# Fitting a nanobody to the hydrogenase chaperone HypC

The starting design was a 122-residue nanobody, modelled against a patch of strands and loops on the bacterial hydrogenase assembly chaperone HypC.

Target sequence: MCIAVPMKILSIENNKAVVELGGITRKARIDLIPDLKVGDYVIVYAGFAIEKVDEKMAKEVQEIFDEIQEYE

Starting nanobody: QVQLVETGGGLVQAGGSLRLSCAASGNTDGIVLMGWYRQAPGKQRELVAAIFDNGITKYADSVQGRFTISRDNAKNAVYLQMNSLTPEDTAVYFCNAFVLDGDGYLDFEEYWGQGTQVTVSS

Structure prediction before any mutation:
């Protein structure tokens, strides 16, 4: 089971967004979540944003991911 | 090519229940997401509920707790159980499906049923 890390919305055009994590971008549809804005963080599944994650939680998840990758 | 057939619409009194069914046929192997939208007269079509092939669901706030979407993957069918209906739920309900057409996240084909009328009388 993969742990989903929130991706940041960089741009929105109609029902499509560009999202980013760690310098890697990809596209996602935003049909399922109303009122998303640039700068929001989302979990993406199968090409769709499925959950908005607040910035505080997104940063906490990212910090945990960074700590796991660092050896003491 | 995917065809969607809705059944189960009709007239029901407020507080009642209806169960909508949508069956997909044709080239159904790539269906990633199926769902229900509704459109009342003079209003824009809105999401009601959606379900992914792995069982992840999304609901509009207005139906949360009253409606349940479910999926039978073997039959390529989705169902919408609508409980505690109110006149505000009166609309044409459309089934739709998103089919992945290769390796692009934004290259979905969208398919829509013809719609089924749900009328909730007070």
């Amino acid at each position: 089971m993969c742990i989903a890390v929130p991706m940041k919305i960089l741009s929105i055009e109609n029902n499509k967004a560009v999202v980013e994590l760690g310098g890697i971008t990809r596209k996602a549809r935003i049909d399922l979540i109303p009122d998303l804005k640039v700068g929001d963080y989302v979990i993406v599944y199968a090409g769709f944003a499925i959950e908005k994650v607040d910035e505080k939680m997104a940063k906490e998840v990212q910090e945990i991911f960074d700590e796991i990758q660092e050896y003491e | 090519q995917v065809q969607l057939v809705e059944t189960g619409g009709g007239l029901v009194q407020a507080g009642g229940s209806l169960r909508l069914s949508c069956a997909a046929s044709g080239n159904t192997d790539g269906i990633v997401l199926m769902g229900w939208y509704r459109q009342a007269p003079g209003k824009q079509r809105e999401l009601v509920a959606a379900i992914f092939d792995n069982g992840i669901t999304k609901y509009a706030d207005s139906v949360q707790g009253r409606f349940t979407i479910s999926r039978d993957n073997a039959k390529n069918a989705v169902y919408l159980q609508m409980n505690s209906l109110t006149p505000e739920d009166t609309a044409v309900y459309f089934c739709n499906a998103f089919v992945l057409d290769g390796d692009g996240y934004l290259d979905f084909e969208e398919y829509w049923g013809q719609g089924t009328q749900v009328t909730v009388s007070s």

Residues are numbered sequentially along each chain, not by an antibody scheme. All structures and outcomes here were computed, and real molecules may bind differently or not at all.

The nanobody's Phe52, in CDR2, sat among the target's Leu32, Tyr45, Ala46, Phe48 and Ile50. Leu33 in CDR1 rested on target Leu32 and Phe48, and framework Leu47 also met Leu32. Further along CDR2, Asn54 and Ile56 lay against target Tyr45, with Asn54 hydrogen bonding to it, while Lys58 touched Leu32 and hydrogen bonded to the backbone of Ile50.

CDR3 covered the more charged side of the site. Its Phe98 and Phe108 both leaned on target Arg29 and Phe48, Glu110 formed a salt bridge with Arg29, Tyr105 touched Gly47, and Leu106 lay along Lys27. Each mutant was made from the best design so far, the baseline, and compared with it.

## The rim of the interface

The first mutant, N54V, left computed binding about the same, so the baseline stayed. The nanobody's Asn54 had both touched target Tyr45 and hydrogen bonded to it. Valine, similar in size but nonpolar, kept only the packing. In this setting the hydrogen bond seemed dispensable, perhaps because a nonpolar contact with the ring made up for it.

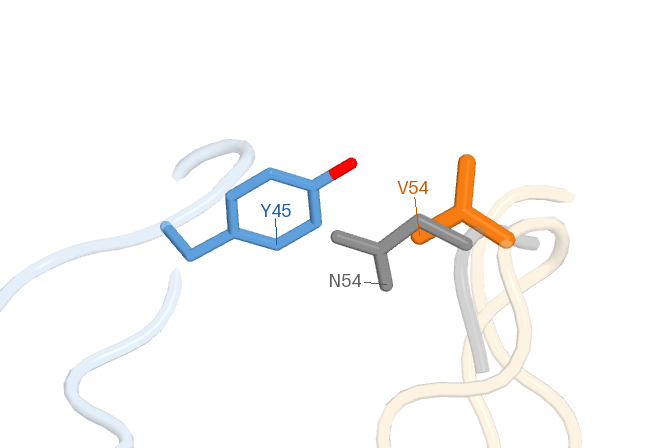
The N54V substitution beside target Tyr45, with the old side chain in gray, the new one in orange and the target in blue. In every panel, a dashed line is a polar contact in that particular model; the description keeps to bonds found in a majority of the models.

Pairing V32A in CDR1 with L106F in CDR3 made no real difference to predicted stability, and neither was kept. The nanobody's Val32 had only grazed target Ala46, and alanine made no steady contact. Phe106 lay against target Lys27 as leucine had, so the larger ring found no new partner.

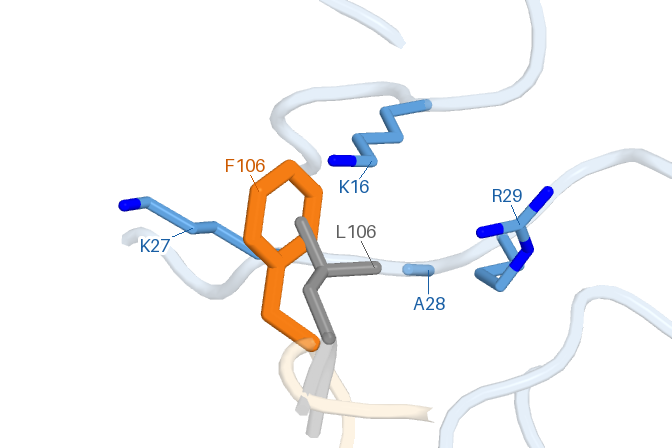
L106F with target Lys16, Lys27, Ala28 and Arg29.

With L106D, computed binding again held level and the baseline was unchanged. An acid might seem a natural partner for target Lys27, but Asp106 simply rested against it without forming a salt bridge. The position apparently did not need a hydrophobic side chain, though this short acidic one offered no advantage.

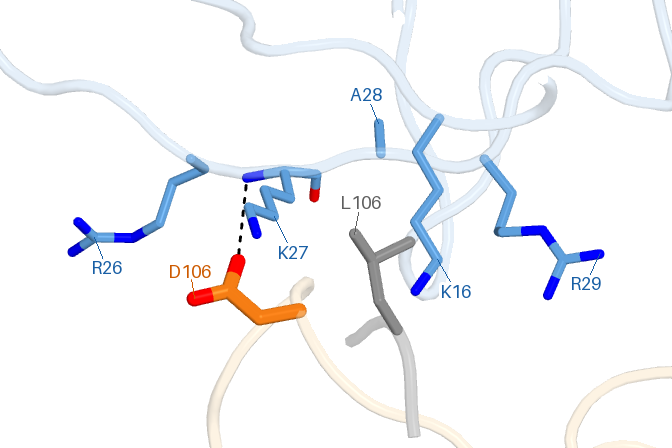
L106D with target Lys16, Arg26, Lys27, Ala28 and Arg29.

## CDR1 and CDR2 on the hydrophobic patch

The double substitution V32W and K58W was predicted to destabilize the complex severely and was discarded. Before the change, the nanobody's Val32 had brushed target Ala46, and Lys58 had met Leu32 and the Ile50 backbone. The mutant could not be placed reliably on the target, so its contacts cannot be described. Two tryptophans add considerable bulk, and one also replaced a hydrogen-bonding residue, but either or both could have been responsible.

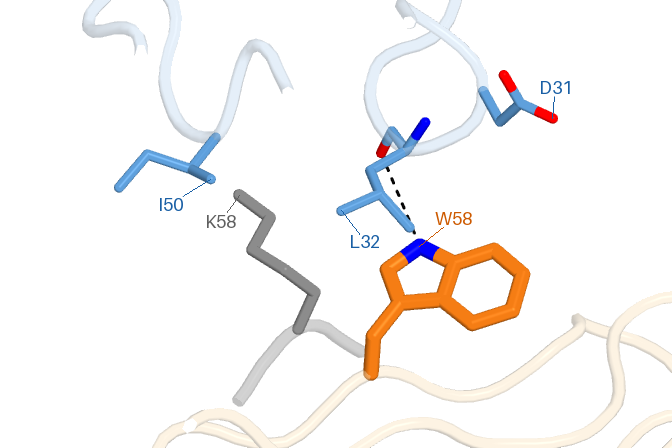
K58W with target Asp31, Leu32 and Ile50.

For F52W, computed binding went down, and the baseline kept its phenylalanine. That ring had been surrounded by target Leu32, Tyr45, Ala46, Phe48 and Ile50. With tryptophan, the model settled on no dependable arrangement of the two proteins. A plausible reading is that phenylalanine already filled the space and the larger indole did not fit.

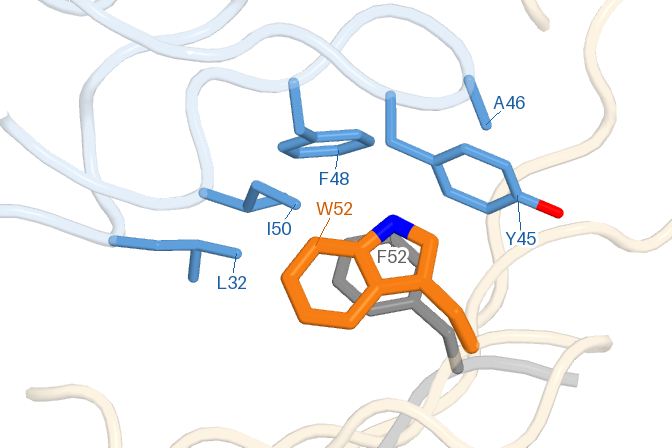
F52W among target Leu32, Tyr45, Ala46, Phe48 and Ile50.

Together, I56L and T57A in CDR2 were predicted to stabilize the complex, and this mutant became the baseline. Leu56 lay against target Tyr45 just as isoleucine had, and position 57 had no steady target contact before or after. The contacts therefore do not explain the gain. Both substitutions removed a branch next to the backbone, which may have eased the loop's conformation, but neither was tested alone.

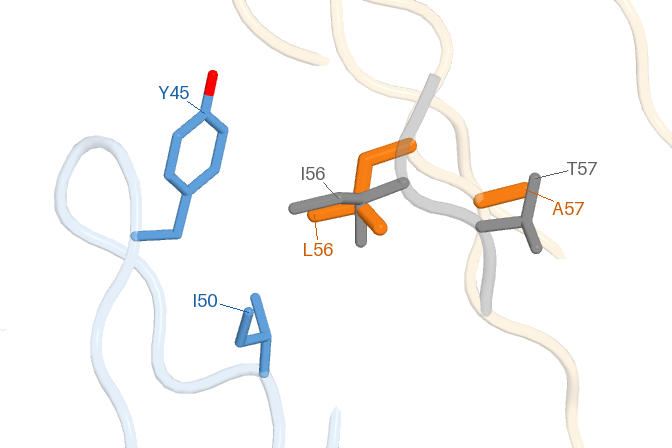
I56L and T57A with target Tyr45 and Ile50.

L33S in CDR1 sent computed binding sharply down and was not carried forward. The nanobody's Leu33 had packed against target Leu32 and Phe48, whereas the small, polar serine only skimmed Ala46 and Phe48. The whole nanobody shifted. Asn54 lost its hydrogen bond to target Tyr45, and Phe108 came away from Arg29 and Phe48. In the new position, the nanobody's Val32 reached target Cys2 and Ala46, and its Tyr37 hydrogen bonded to Arg29, evidently without making up the loss. Leu33 appeared to help seat the entire interface.

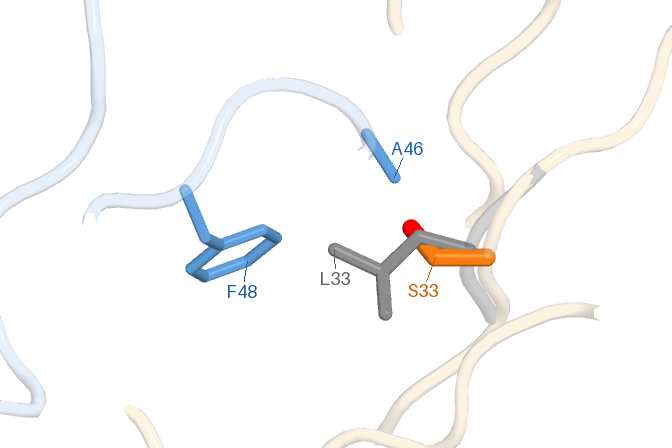
L33S with target Ala46 and Phe48, the previous nanobody overlaid on the new pose.

## CDR3 along the basic strand

F98H was predicted to destabilize the complex, so Phe98 remained. In the baseline, this CDR3 ring touched target Arg29, Asp31 and Phe48, while histidine retained only Phe48. Phenylalanine offers a broad nonpolar face that suits both an arginine side chain and another aromatic ring. The smaller, more polar histidine probably covered that surface less well.

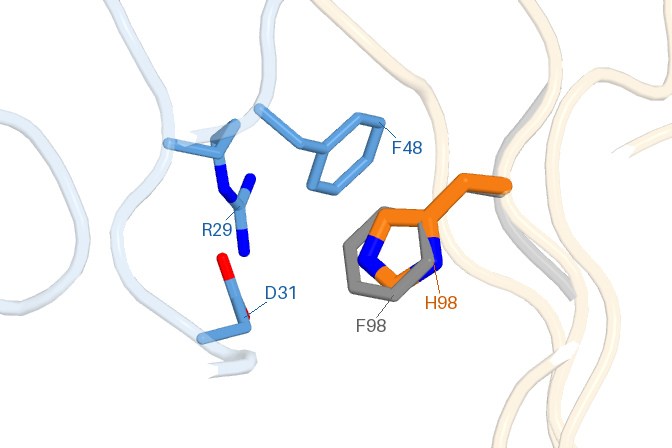
F98H with target Arg29, Asp31 and Phe48.

With L106E, computed binding went up, and the substitution joined I56L and T57A in the baseline. The nanobody's Leu106 had by now been making only glancing contact with target Lys27 and Gly47. Glutamate lay against both Arg26 and Lys27. Nearby, the nanobody's Asp107 gained a salt bridge to Lys27 and Phe108 reached Gly47, although Lys58 lost its packing against Ile50.

The new salt bridge thus belonged to the neighbor of the substituted residue. Glu106 may have drawn the loop toward the basic strand, with a reach that aspartate lacked. That comparison is tentative, because L106D was made on the earlier baseline.

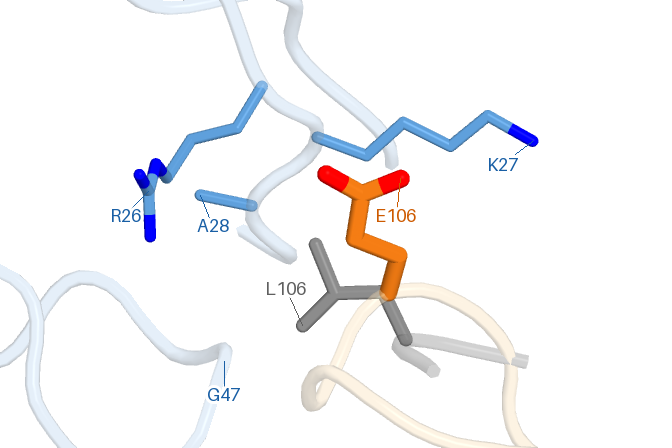
L106E with target Arg26, Lys27, Ala28 and Gly47.

## CDR2 around target Tyr45

Combining N54I and K58F was predicted to destabilize the complex greatly, and the baseline stood. Ile54 still touched target Tyr45 but could not hydrogen bond to it. Phe58 gave up lysine's bond to the Ile50 backbone and instead packed against target Leu32, Ile33 and Ile50. The nanobody's Asp53 took up a hydrogen bond with Tyr45, while Phe52 lost Ala46 and Asp107 lost its bridge to Lys27. The added hydrophobic contact did not rescue the mutant, though this pair alone could not show which substitution did the harm.

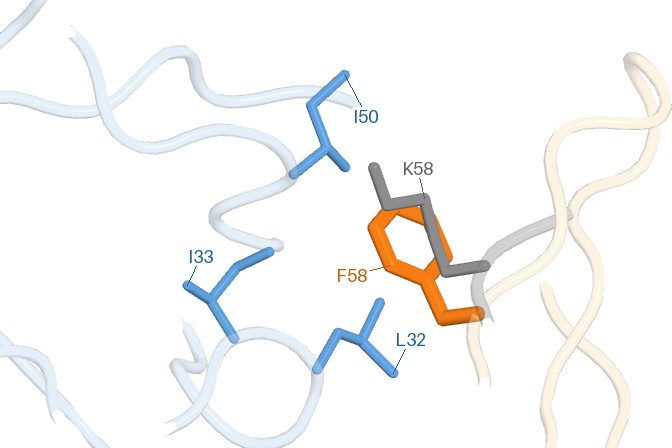
K58F with target Leu32, Ile33 and Ile50.

When N54I was paired with D107E, computed binding went down, and both were dropped. Ile54 again kept the packing on target Tyr45 without the hydrogen bond. In CDR3, Glu107 preserved the salt bridge to target Lys27. The visible loss was therefore at position 54, although the valine mutant had given up the same bond in the starting design at no apparent cost.

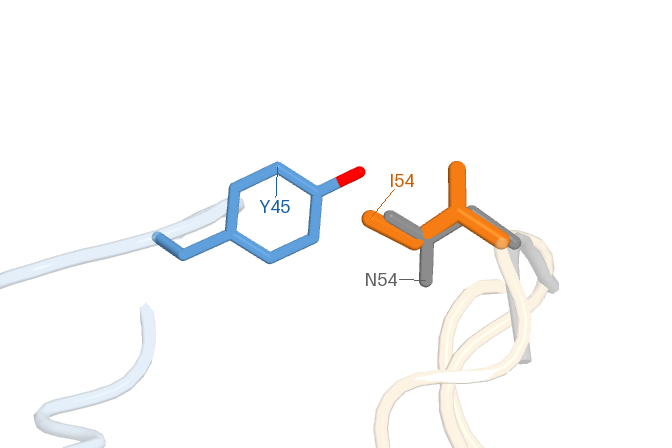
N54I beside target Tyr45.

N54F with D107E brought a steep fall in computed binding and was also set aside. Phe54 rested on target Tyr45 with no hydrogen bond, and this time Glu107 had no steady target contact. The nanobody's Leu33 lost target Leu32, and Phe52 lost Ala46. New contacts ran from its Val32 to Ala46, Asp53 to Tyr45 and Lys58 to Ile50. Since this mutant differed from the previous one only at position 54, the bulky ring probably caused the extra disturbance, which extended to CDR3.

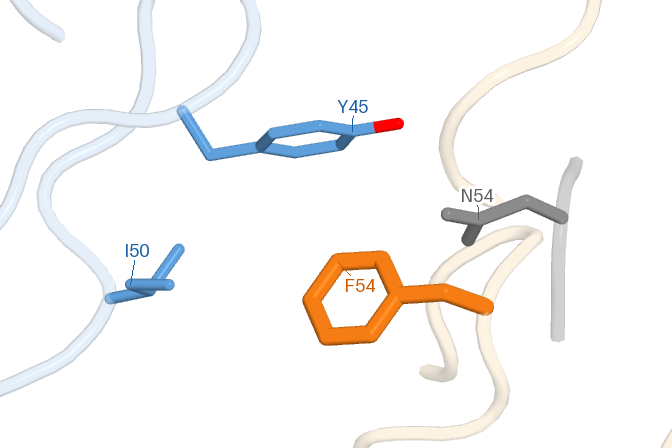
N54F with target Tyr45 and Ile50.

## The CDR3 and CDR2 loops around target Phe48

The CDR3 pair F98W and F108M was predicted to destabilize the complex, leaving the baseline in place. Both new side chains still met target Arg29 and Phe48, but Met108 lacked phenylalanine's contact with Gly47. The nanobody's Asp53 gained a hydrogen bond to Tyr45, while the salt bridges from Asp107 to Lys27 and from Glu110 to Arg29 disappeared. The original rings may have held the loop where its acids could reach their partners, though the two substitutions could not be judged separately.

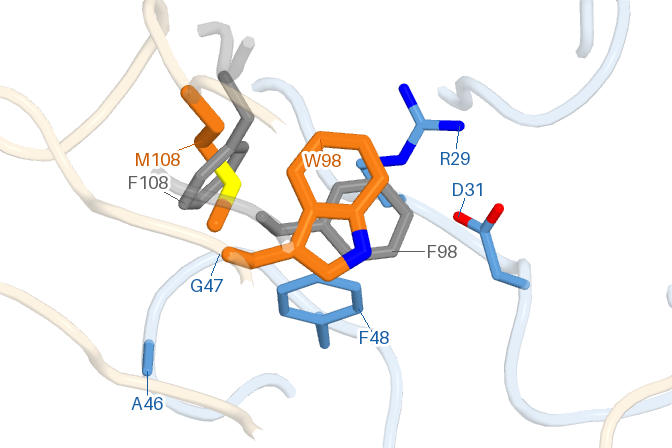
F98W and F108M with target Arg29, Asp31, Ala46, Gly47 and Phe48.

Computed binding went down for E106Q with F108Y, and neither was retained. Neutral Gln106 left target Arg26 and Lys27 for Gly47. Tyr108 hydrogen bonded to the Ala46 backbone and kept Phe48, but lost Arg29 and Gly47. The bridge between the nanobody's Asp107 and Lys27 also broke. Removing the charge, adding the hydroxyl, or both could have pulled CDR3 away from the basic strand.

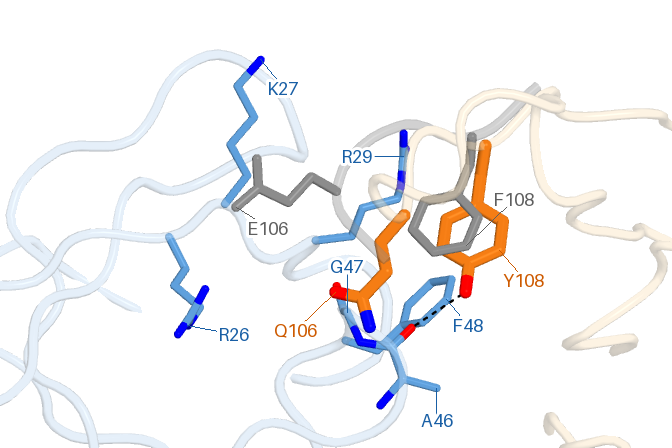
E106Q and F108Y with target Arg26, Lys27, Arg29, Ala46, Gly47 and Phe48.

G104Y left predicted stability essentially unchanged and was not adopted. Neither glycine nor tyrosine at this CDR3 position made steady contact with the target, so the large ring presumably had room but nothing to engage.

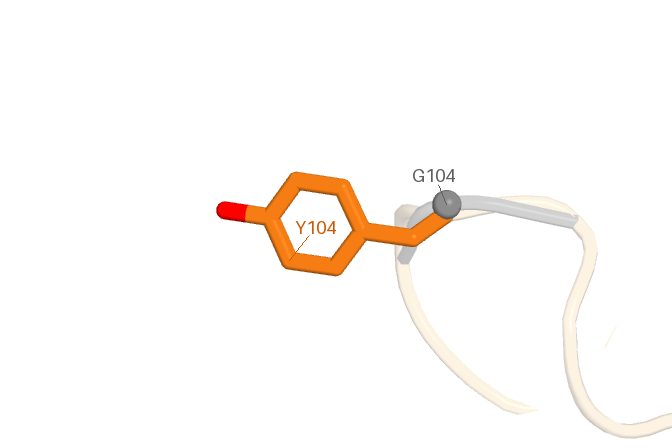
G104Y, with no target residue close enough to be drawn.

On its own, N54I in CDR2 was predicted to destabilize the complex severely, so Asn54 stayed. Ile54 touched target Tyr45, and the hydrogen bond passed to the nanobody's Asp53. Its Val32 gained target Ala46 and Lys58 gained Leu32, but Phe52 lost Ala46, Phe108 lost Gly47, and the bridge from Asp107 to Lys27 broke.

N54I was thus enough to produce a loss as large as that seen alongside K58F, and D107E may actually have softened it. Given the neutral result with valine, the missing hydrogen bond is unlikely to be the whole explanation. Isoleucine's extra bulk, or the altered loops of this baseline, may have mattered too.

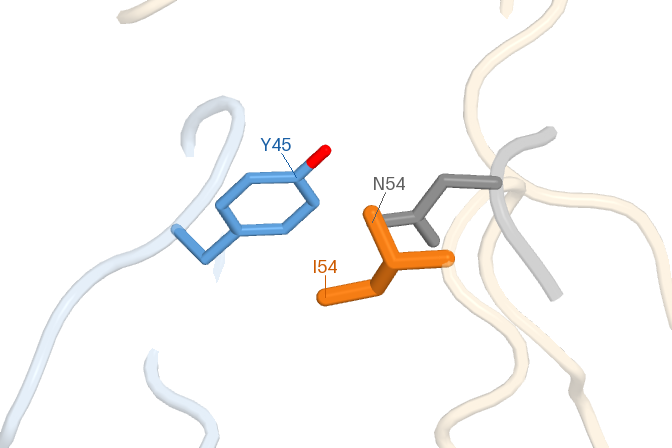
The single substitution N54I beside target Tyr45.

## The whole interface

The best design overall carried I56L, T57A and L106E. Its computed binding was far better than that of the starting nanobody, and its interface was predicted with moderate confidence.

Final nanobody: QVQLVETGGGLVQAGGSLRLSCAASGNTDGIVLMGWYRQAPGKQRELVAAIFDNGLAKYADSVQGRFTISRDNAKNAVYLQMNSLTPEDTAVYFCNAFVLDGDGYEDFEEYWGQGTQVTVSS

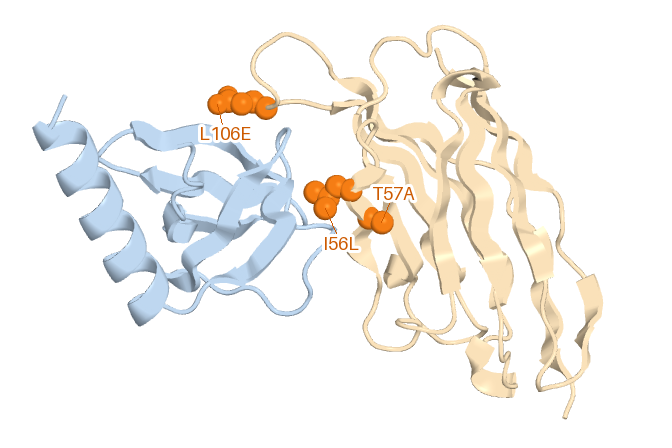
The final complex, with HypC in pale blue, the nanobody in pale orange and the side chains that differ from the start as orange spheres.

On HypC's hydrophobic patch around Leu32 and Phe48, the predictions favored close-fitting nonpolar side chains: the nanobody's Leu33 and Phe52, supported by the untested Leu47. They favored keeping Phe98 and Phe108 against target Arg29 and Phe48. In CDR2, the preferred combination was a small residue at 54, with asparagine hydrogen bonding to target Tyr45, Lys58 at the Ile50 backbone, and Leu56 with Ala57, although that pair had no steady target contact in the final model.

Along the basic strand, the predictions favored acids: the nanobody's Glu106 beside target Arg26 and Lys27, Asp107 bridging to Lys27, and Glu110 bridging to Arg29. They argued against smaller polar residues at 33 and 98, tryptophan at 52, and isoleucine or phenylalanine at 54. No added aromatic bulk improved computed binding, and the favored design kept its hydrophobic center intact while matching the target's charge at the edge.